# Designing a minibinder for a Paraburkholderia fertility inhibition factor

The target is a plasmid fertility inhibition factor family protein from Paraburkholderia.

Target sequence: MFTPDPSLSPSSAAEPLWIVPLPTHHAYDHVRLKRVFTTDGTRHEVVIVDLHKLLLCADRDDTDYVLRPVDDWHAGKVRGIRDFLDPESERVPQMPYVTISTRRAPGIGGWLRLAHEGVVAFRNGQHRARYLAWAGAVWLPVEVHEREAPLLRELCGAGEPGEGTAVQNAYGE

Starting binder: MELDKKDFDGIAKQYEKLLKYEAELRGESTKDVLKLPVKQFYEIVKALAKKNGSDTVSKKELIKVLPEYAQIAVDNYLF

Modelled complex:
């Protein structure tokens, strides 16, 4: 039974946030992202990805809807997602979550170990990811099943140790 | 922002995707997990639309009464 009295239950459930810099973005210089699943036993990991590599792999996905470039989006959609991602908005957006697999690369085949390529499918957050790339983000936290995390890290991982380390939630400050 | 039937159907699809993924995470059957929550989503939408005297529901009103995963589905549909 949780206590209903706020004075007895201080705000102790600060959830981790990832702060993604947007150094060249016109509206704000960062976004806040939180995990999709925070319950015990989620079996998902946060992987810090090179956003360009991630989107190259996502553009290969022929089993799900792949969005057009942001420049083709209706202006109302662009404004809407910009407002949704604003670090001053009341709700912190969830980070994207994805699946990743490999397939044989087209062209010269055979047993060459260079014959594989990654394919990423967004389960959630494709608009967010593509907007953030357009806005100048270099890396992004994404959530992925723990079984797929090593592959995602190998194919799309950011090269810098410690980048995107979670930061204690500051509650809209 | 006002949401209409196409939006409700799109949100329901996102909600189904989230629920299916959660069931797979827990090793549960996806068919049994999806039926009741999606039905409840449409019942909530129907009740709000009736309250408004309209075929549409405001995003803010809908978010306030939805379960967390359904709130996420709204955001995923829109953004």
């Amino acid at each position: 039974m949780f206590t209903p009295d706020p004075s007895l239950s201080p705000s102790s459930a600060a959830e981790p946030l990832w702060i993604v810099p947007l150094p060249t973005h016109h509206a704000y210089d960062h976004v806040r992202l939180k995990r999709v699943f925070t319950t015990d036993g989620t079996r998902h990991e946060v992987v810090i990805v090179d956003l360009h590599k991630l989107l190259l792999c996502a553009d290969r996905d022929d089993t799900d809807y792949v969005l057009r470039p942001v420049d083709d989006w209706h202006a109302g959609k662009v404004r809407g997602i910009r407002d949704f991602l604003d670090p001053e908005s009341e709700r912190v957006p969830q980070m994207p979550y994805v699946t990743i697999s490999t397939r044989r690369a087209p062209g010269i085949g055979g047993w060459l170990r260079l014959a594989h390529e990654g394919v990423v499918a967004f389960r959630n957050g494709q608009h967010r990811a593509r907007y953030l790339a357009w806005a100048g983000a270099v890396w992004l936290p994404v959530e992925v099943h723990e079984r797929e995390a090593p592959l995602l890290r190998e194919l799309c991982g950011a090269g810098e140790p410690g980048e995107g380390t979670a930061v204690q939630n500051a509650y809209g400050e | 922002m006002e949401l209409d039937k196409k939006d409700f159907d799109g949100i329901a699809k996102q909600y189904e995707k989230l629920l299916k993924y959660e069931a797979e995470l827990r090793g549960e059957s996806t068919k049994d997990v999806l039926k009741l929550p999606v039905k409840q989503f449409y019942e909530i939408v129907k009740a709000l639309a009736k309250k408004n005297g309209s075929d549409t529901v405001s995003k803010k009103e809908l978010i306030k009464v939805l379960p967390e995963y359904a709130q996420i589905a709204v955001d995923n549909y829109l953004f």

All structures here are computed, as is every verdict on whether a mutation helps, hurts or preserves binding; nothing was measured.

## Candidate 1

Y77D, compared with the starting binder, is predicted to reduce affinity. It trades an aromatic ring in helix 4 for a small acid, but neither version docks convincingly, so we have no contacts to interpret.

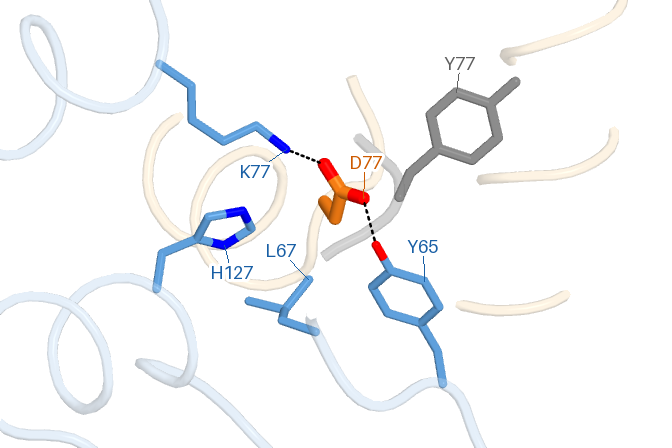
Y77D (old side chain gray, new orange) with target Y65, L67, K77 and H127 (blue), the old binder laid onto the new pose. Only one of the repeated predictions is pictured each time, with dashes for its possible hydrogen bonds; some don't hold up in repeat predictions, and the text doesn't count them.

## Candidate 2

For the L25I, F79M variant, predicted affinity declines. Both sites, in helix 1 and at the C-terminus, stay hydrophobic, and the pose remains uncertain.

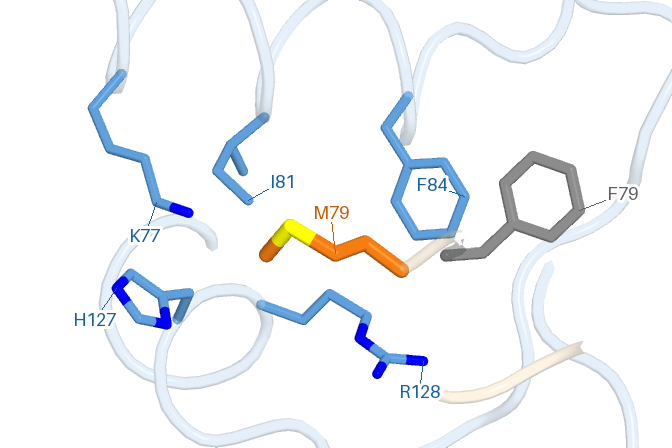
F79M with target K77, I81, F84, H127 and R128, the old binder laid onto the new pose.

## Candidate 3

The binder is altered by D75I, and its modelled grip loosens. Helix 4 gives up a charge for a branched hydrophobe, with no reliable pose to explain the decline.

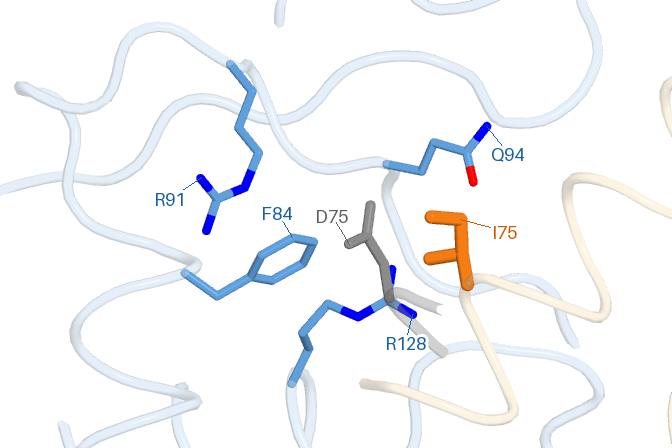
D75I with target F84, R91, Q94 and R128.

## Candidate 4

Computed affinity after D75Q and N76M stands below that of the parent sequence. Helix 4 becomes less polar, and the binder's placement is still unresolved.

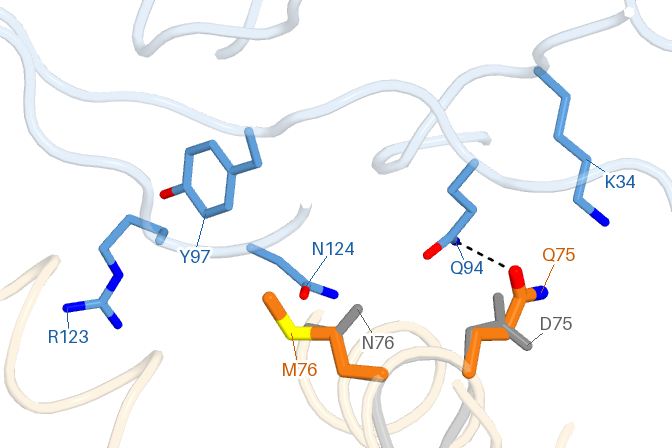
D75Q and N76M with target K34, Q94, Y97, R123 and N124, the old binder laid onto the new pose.

## Candidate 5

The binder with L78Y is expected to underperform the parent sequence. A ring at the end of helix 4 yields no trustworthy pose, and we keep the starting binder.

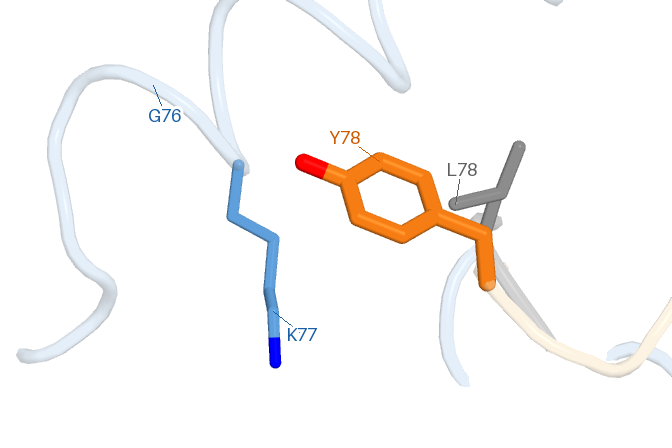
L78Y with target G76 and K77.

## Candidate 6

As far as predicted binding goes, L25D with F79Y is highly beneficial, and this becomes the parent sequence. A defined pose now appears. D25 hydrogen-bonds to the backbone of target R43 and rests against R43 and H44, while Y79 lies on the helical patch formed by target G80, I81 and F84.

A carboxylate can accept a backbone hydrogen bond, as leucine's side chain cannot, and glycine leaves room for a flat ring. Both mutations make chemical sense, but we cannot divide the credit.

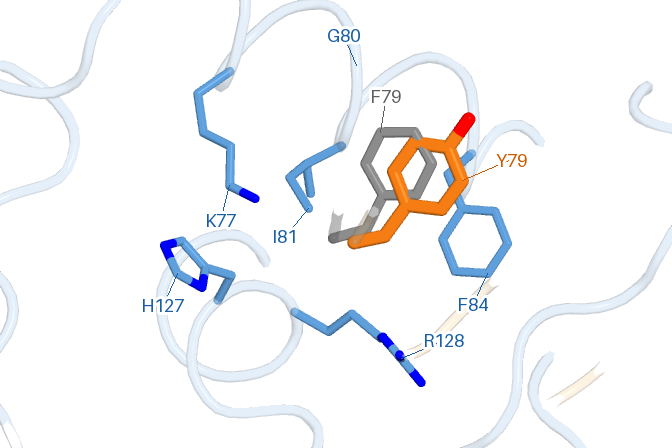
F79Y with target K77, G80, I81, F84, H127 and R128.

## Candidate 7

Y21D is predicted to enhance affinity and is carried forward. The tyrosine, in helix 1, lay against target F37, Y97 and R123. The aspartate still touches F37 and forms a salt bridge with R123, suggesting that this site values a complementary charge over bulk.

The pose also shifts. Binder K17 engages R123, hydrogen-bonding to its backbone, and E22 meets target F37. Binder Q14 and D75 lose their hydrogen bonds to target N124 and Q94, respectively, and D25 stops packing against R43.

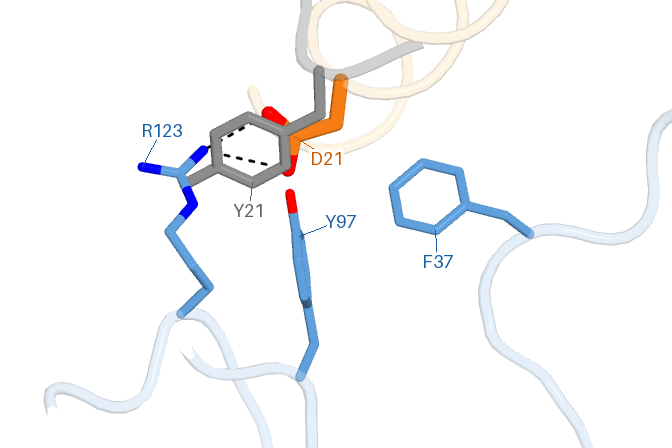
Y21D with target F37, Y97 and R123.

## Candidate 8

For the K17I, E68S variant, predicted affinity falls sharply. Isoleucine only grazes target R123 and cannot make lysine's hydrogen bond to its backbone, while serine in helix 4 gives up the salt bridge to target K34. The binder moves, and D25 loses its packing on target F37 and H44.

Neither removing the like-charge pairing of K17 with R123 nor a new hydrogen bond from D21 to target Y97 appears to compensate. Either mutation could be responsible.

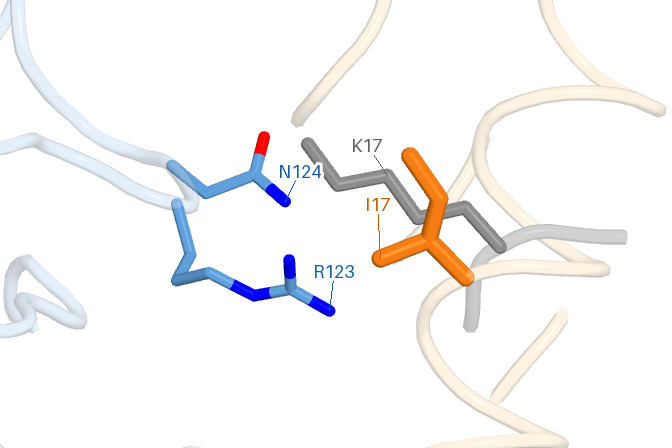
K17I with target R123 and N124.

## Candidate 9

The binder is altered by L18N and L34D. Its modelled grip tightens, giving us a new parent sequence. Position 18, in helix 1, only brushes target N124 before and after, and binder loop position 34 stays clear of the target. Binder Q14 regains its hydrogen bond to N124, which may help, but the mutated residues' own contacts do not explain the gain.

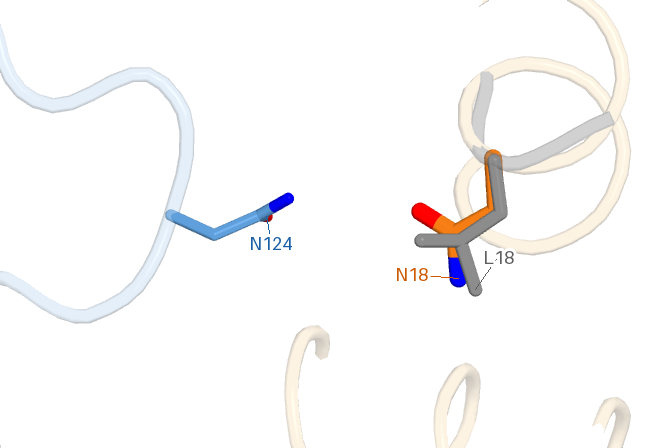
L18N with target N124.

## Candidate 10

Computed affinity after D25E and A49L stands below that of the parent sequence. Glutamate retains the hydrogen bonds to target T42, H44 and the R43 backbone, but no longer packs against H44. Position 49, in helix 2, is away from the interface with either side chain.

Although the backbone of Y79 gains a hydrogen bond to target H127, the pair is dropped. The extra methylene at 25 may fit less snugly, though it is not tested alone.

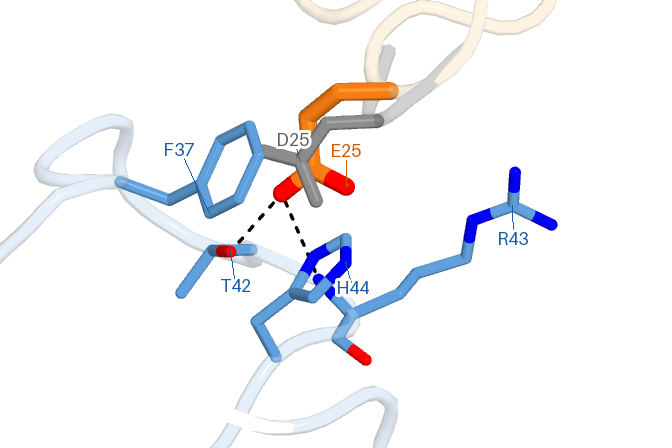
D25E with target F37, T42, R43 and H44.

## Candidate 11

The binder with A49L, Y69R and I72N is expected to outbind the parent sequence, and replaces it. Positions 49 and 69 make no lasting target contact. N72, in helix 4, sits against target Q94 as isoleucine did, and an amide may be the more comfortable neighbour for glutamine.

Binder E22 loses its packing on target F37, so the contacts offer no clear reason for the gain. Since A49L is tolerated here, D25E looks the likelier culprit in candidate 10.

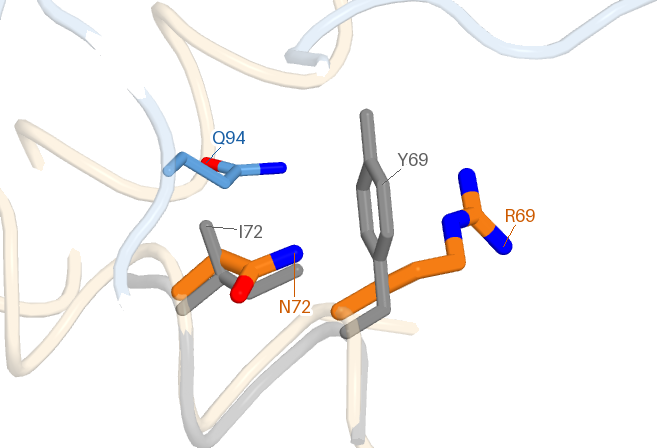
I72N and Y69R with target Q94.

## Candidate 12

For predicted binding, D75V with N76H is strongly detrimental. Valine keeps the contact with target F84 but cannot form the salt bridge to R91. Histidine hydrogen-bonds to target Q94 and N124, giving up asparagine's bond to R128.

Binder I63 and N72 also come away from target R91 and Q94, and Y79 loses its backbone bond to H127. Helix 4 probably relies on its arginine partners, though we cannot separate the two mutations.

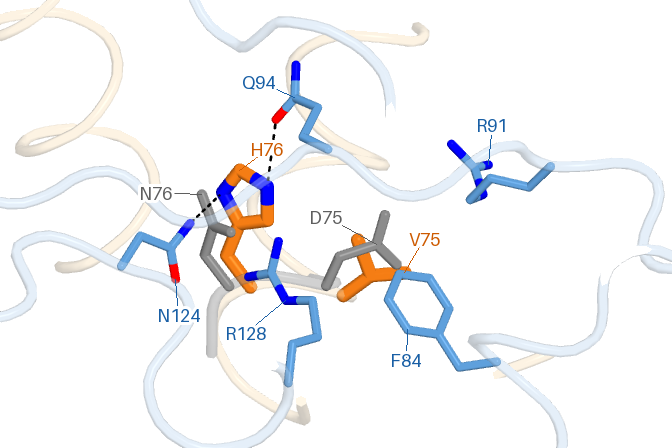
N76H and D75V with target F84, R91, Q94, N124 and R128.

## Candidate 13

E22R is predicted to leave affinity about the same, and the parent sequence stays. Either side chain only skims target F37 from helix 1, which may be why reversing the charge matters little. The backbone bond between Y79 and target H127 disappears here too, so its loss alone is unlikely to explain a large drop.

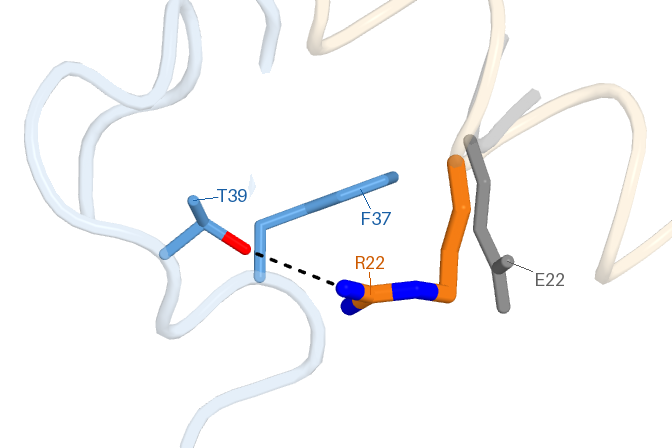
E22R with target F37 and T39.

## Candidate 14

For the E24Q, D75L, L78A variant, predicted affinity drops steeply. Q24 makes only glancing contact with target R43 and Y97, and A78 preserves the backbone hydrogen bond to target K77. L75 packs against target F84 and R91, but the salt bridge is gone.

Binder K17 gains packing on target R123, while I63, N72 and Y79 lose the same contacts as in candidate 12. The shared removal of D75 points to its charge, without proving the case.

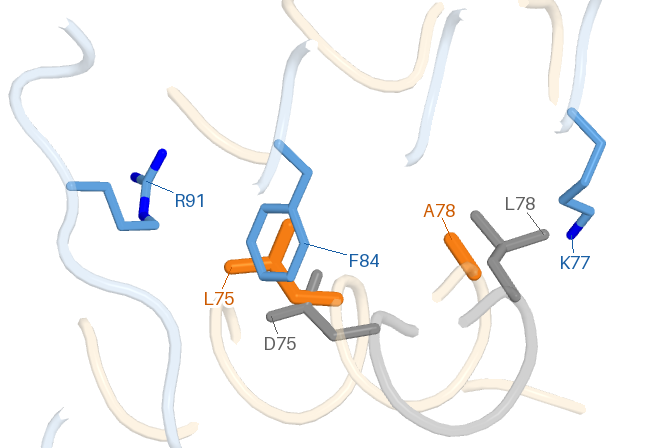
D75L and L78A with target K77, F84 and R91.

## Candidate 15

The binder is altered by G10K, D21W and D25E, and its modelled grip loosens greatly. Position 10, in helix 1, remains out of contact. W21 spreads over target F37, Y97, R123 and N124 but forfeits the salt bridge, and E25 again loses the packing on H44.

Binder E24 picks up R123 and N76 bonds to N124, but Q14, K17 and Y79 lose hydrogen bonds to target N124, R123 and H127. As with tyrosine, a large ring at 21 seems a poor substitute for aspartate, although the other mutations may contribute.

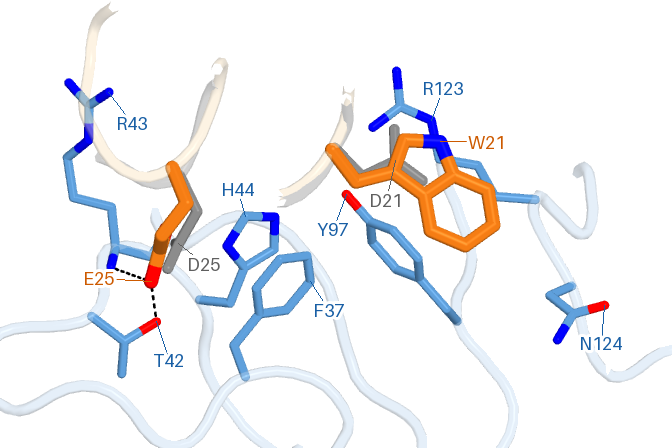
D25E and D21W with target F37, T42, R43, H44, Y97, R123 and N124.

## What the target wants

The best design is candidate 11, which has a confidently modelled interface and is predicted to bind far better than the starting binder. It carries L18N, Y21D, L25D, L34D, A49L, Y69R, I72N and F79Y.

Final binder: MELDKKDFDGIAKQYEKNLKDEAEDRGESTKDVDKLPVKQFYEIVKALLKKNGSDTVSKKELIKVLPERAQNAVDNYLY

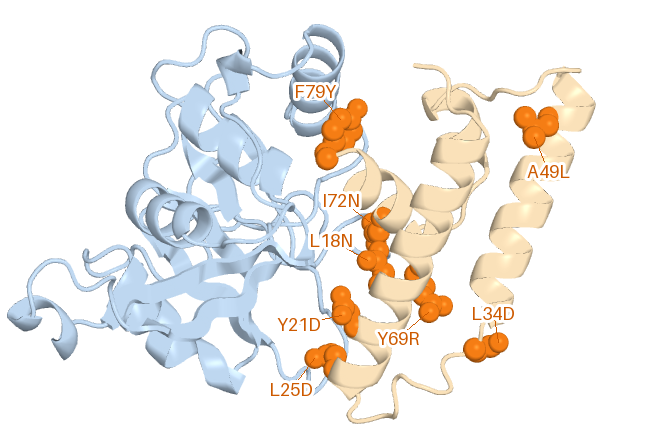
The final complex, with the target pale blue, the binder pale orange and side chains that differ from the start as orange spheres.

On helix 1, the predictions favor short acids: D21 to pair with target R123, the best-isolated gain, and D25 to hydrogen-bond with target T42, H44 and the R43 backbone. Binder Q14 and K17 add polar contacts to target N124 and the R123 backbone.

On helix 4, they favor acids facing basic residues, with E68 at target K34 and D75 at target R91. The amides Q71, N72 and N76 meet target R91, Q94 and R128, respectively, and I63 from helix 3 supports R91. At the C-terminus, the aromatic Y79 covers target K77, G80, I81 and F84, while its backbone pairs with H127 and R128.

The predictions argue against large rings at binder position 21, a longer acid at 25, uncharged residues at 75, and sacrificing the polar contacts at 17, 68 and 76, though most of this evidence comes from combined mutations. Position 22 appears permissive. Overall, the modelled interface favors well-placed charges and hydrogen bonds over added hydrophobic bulk.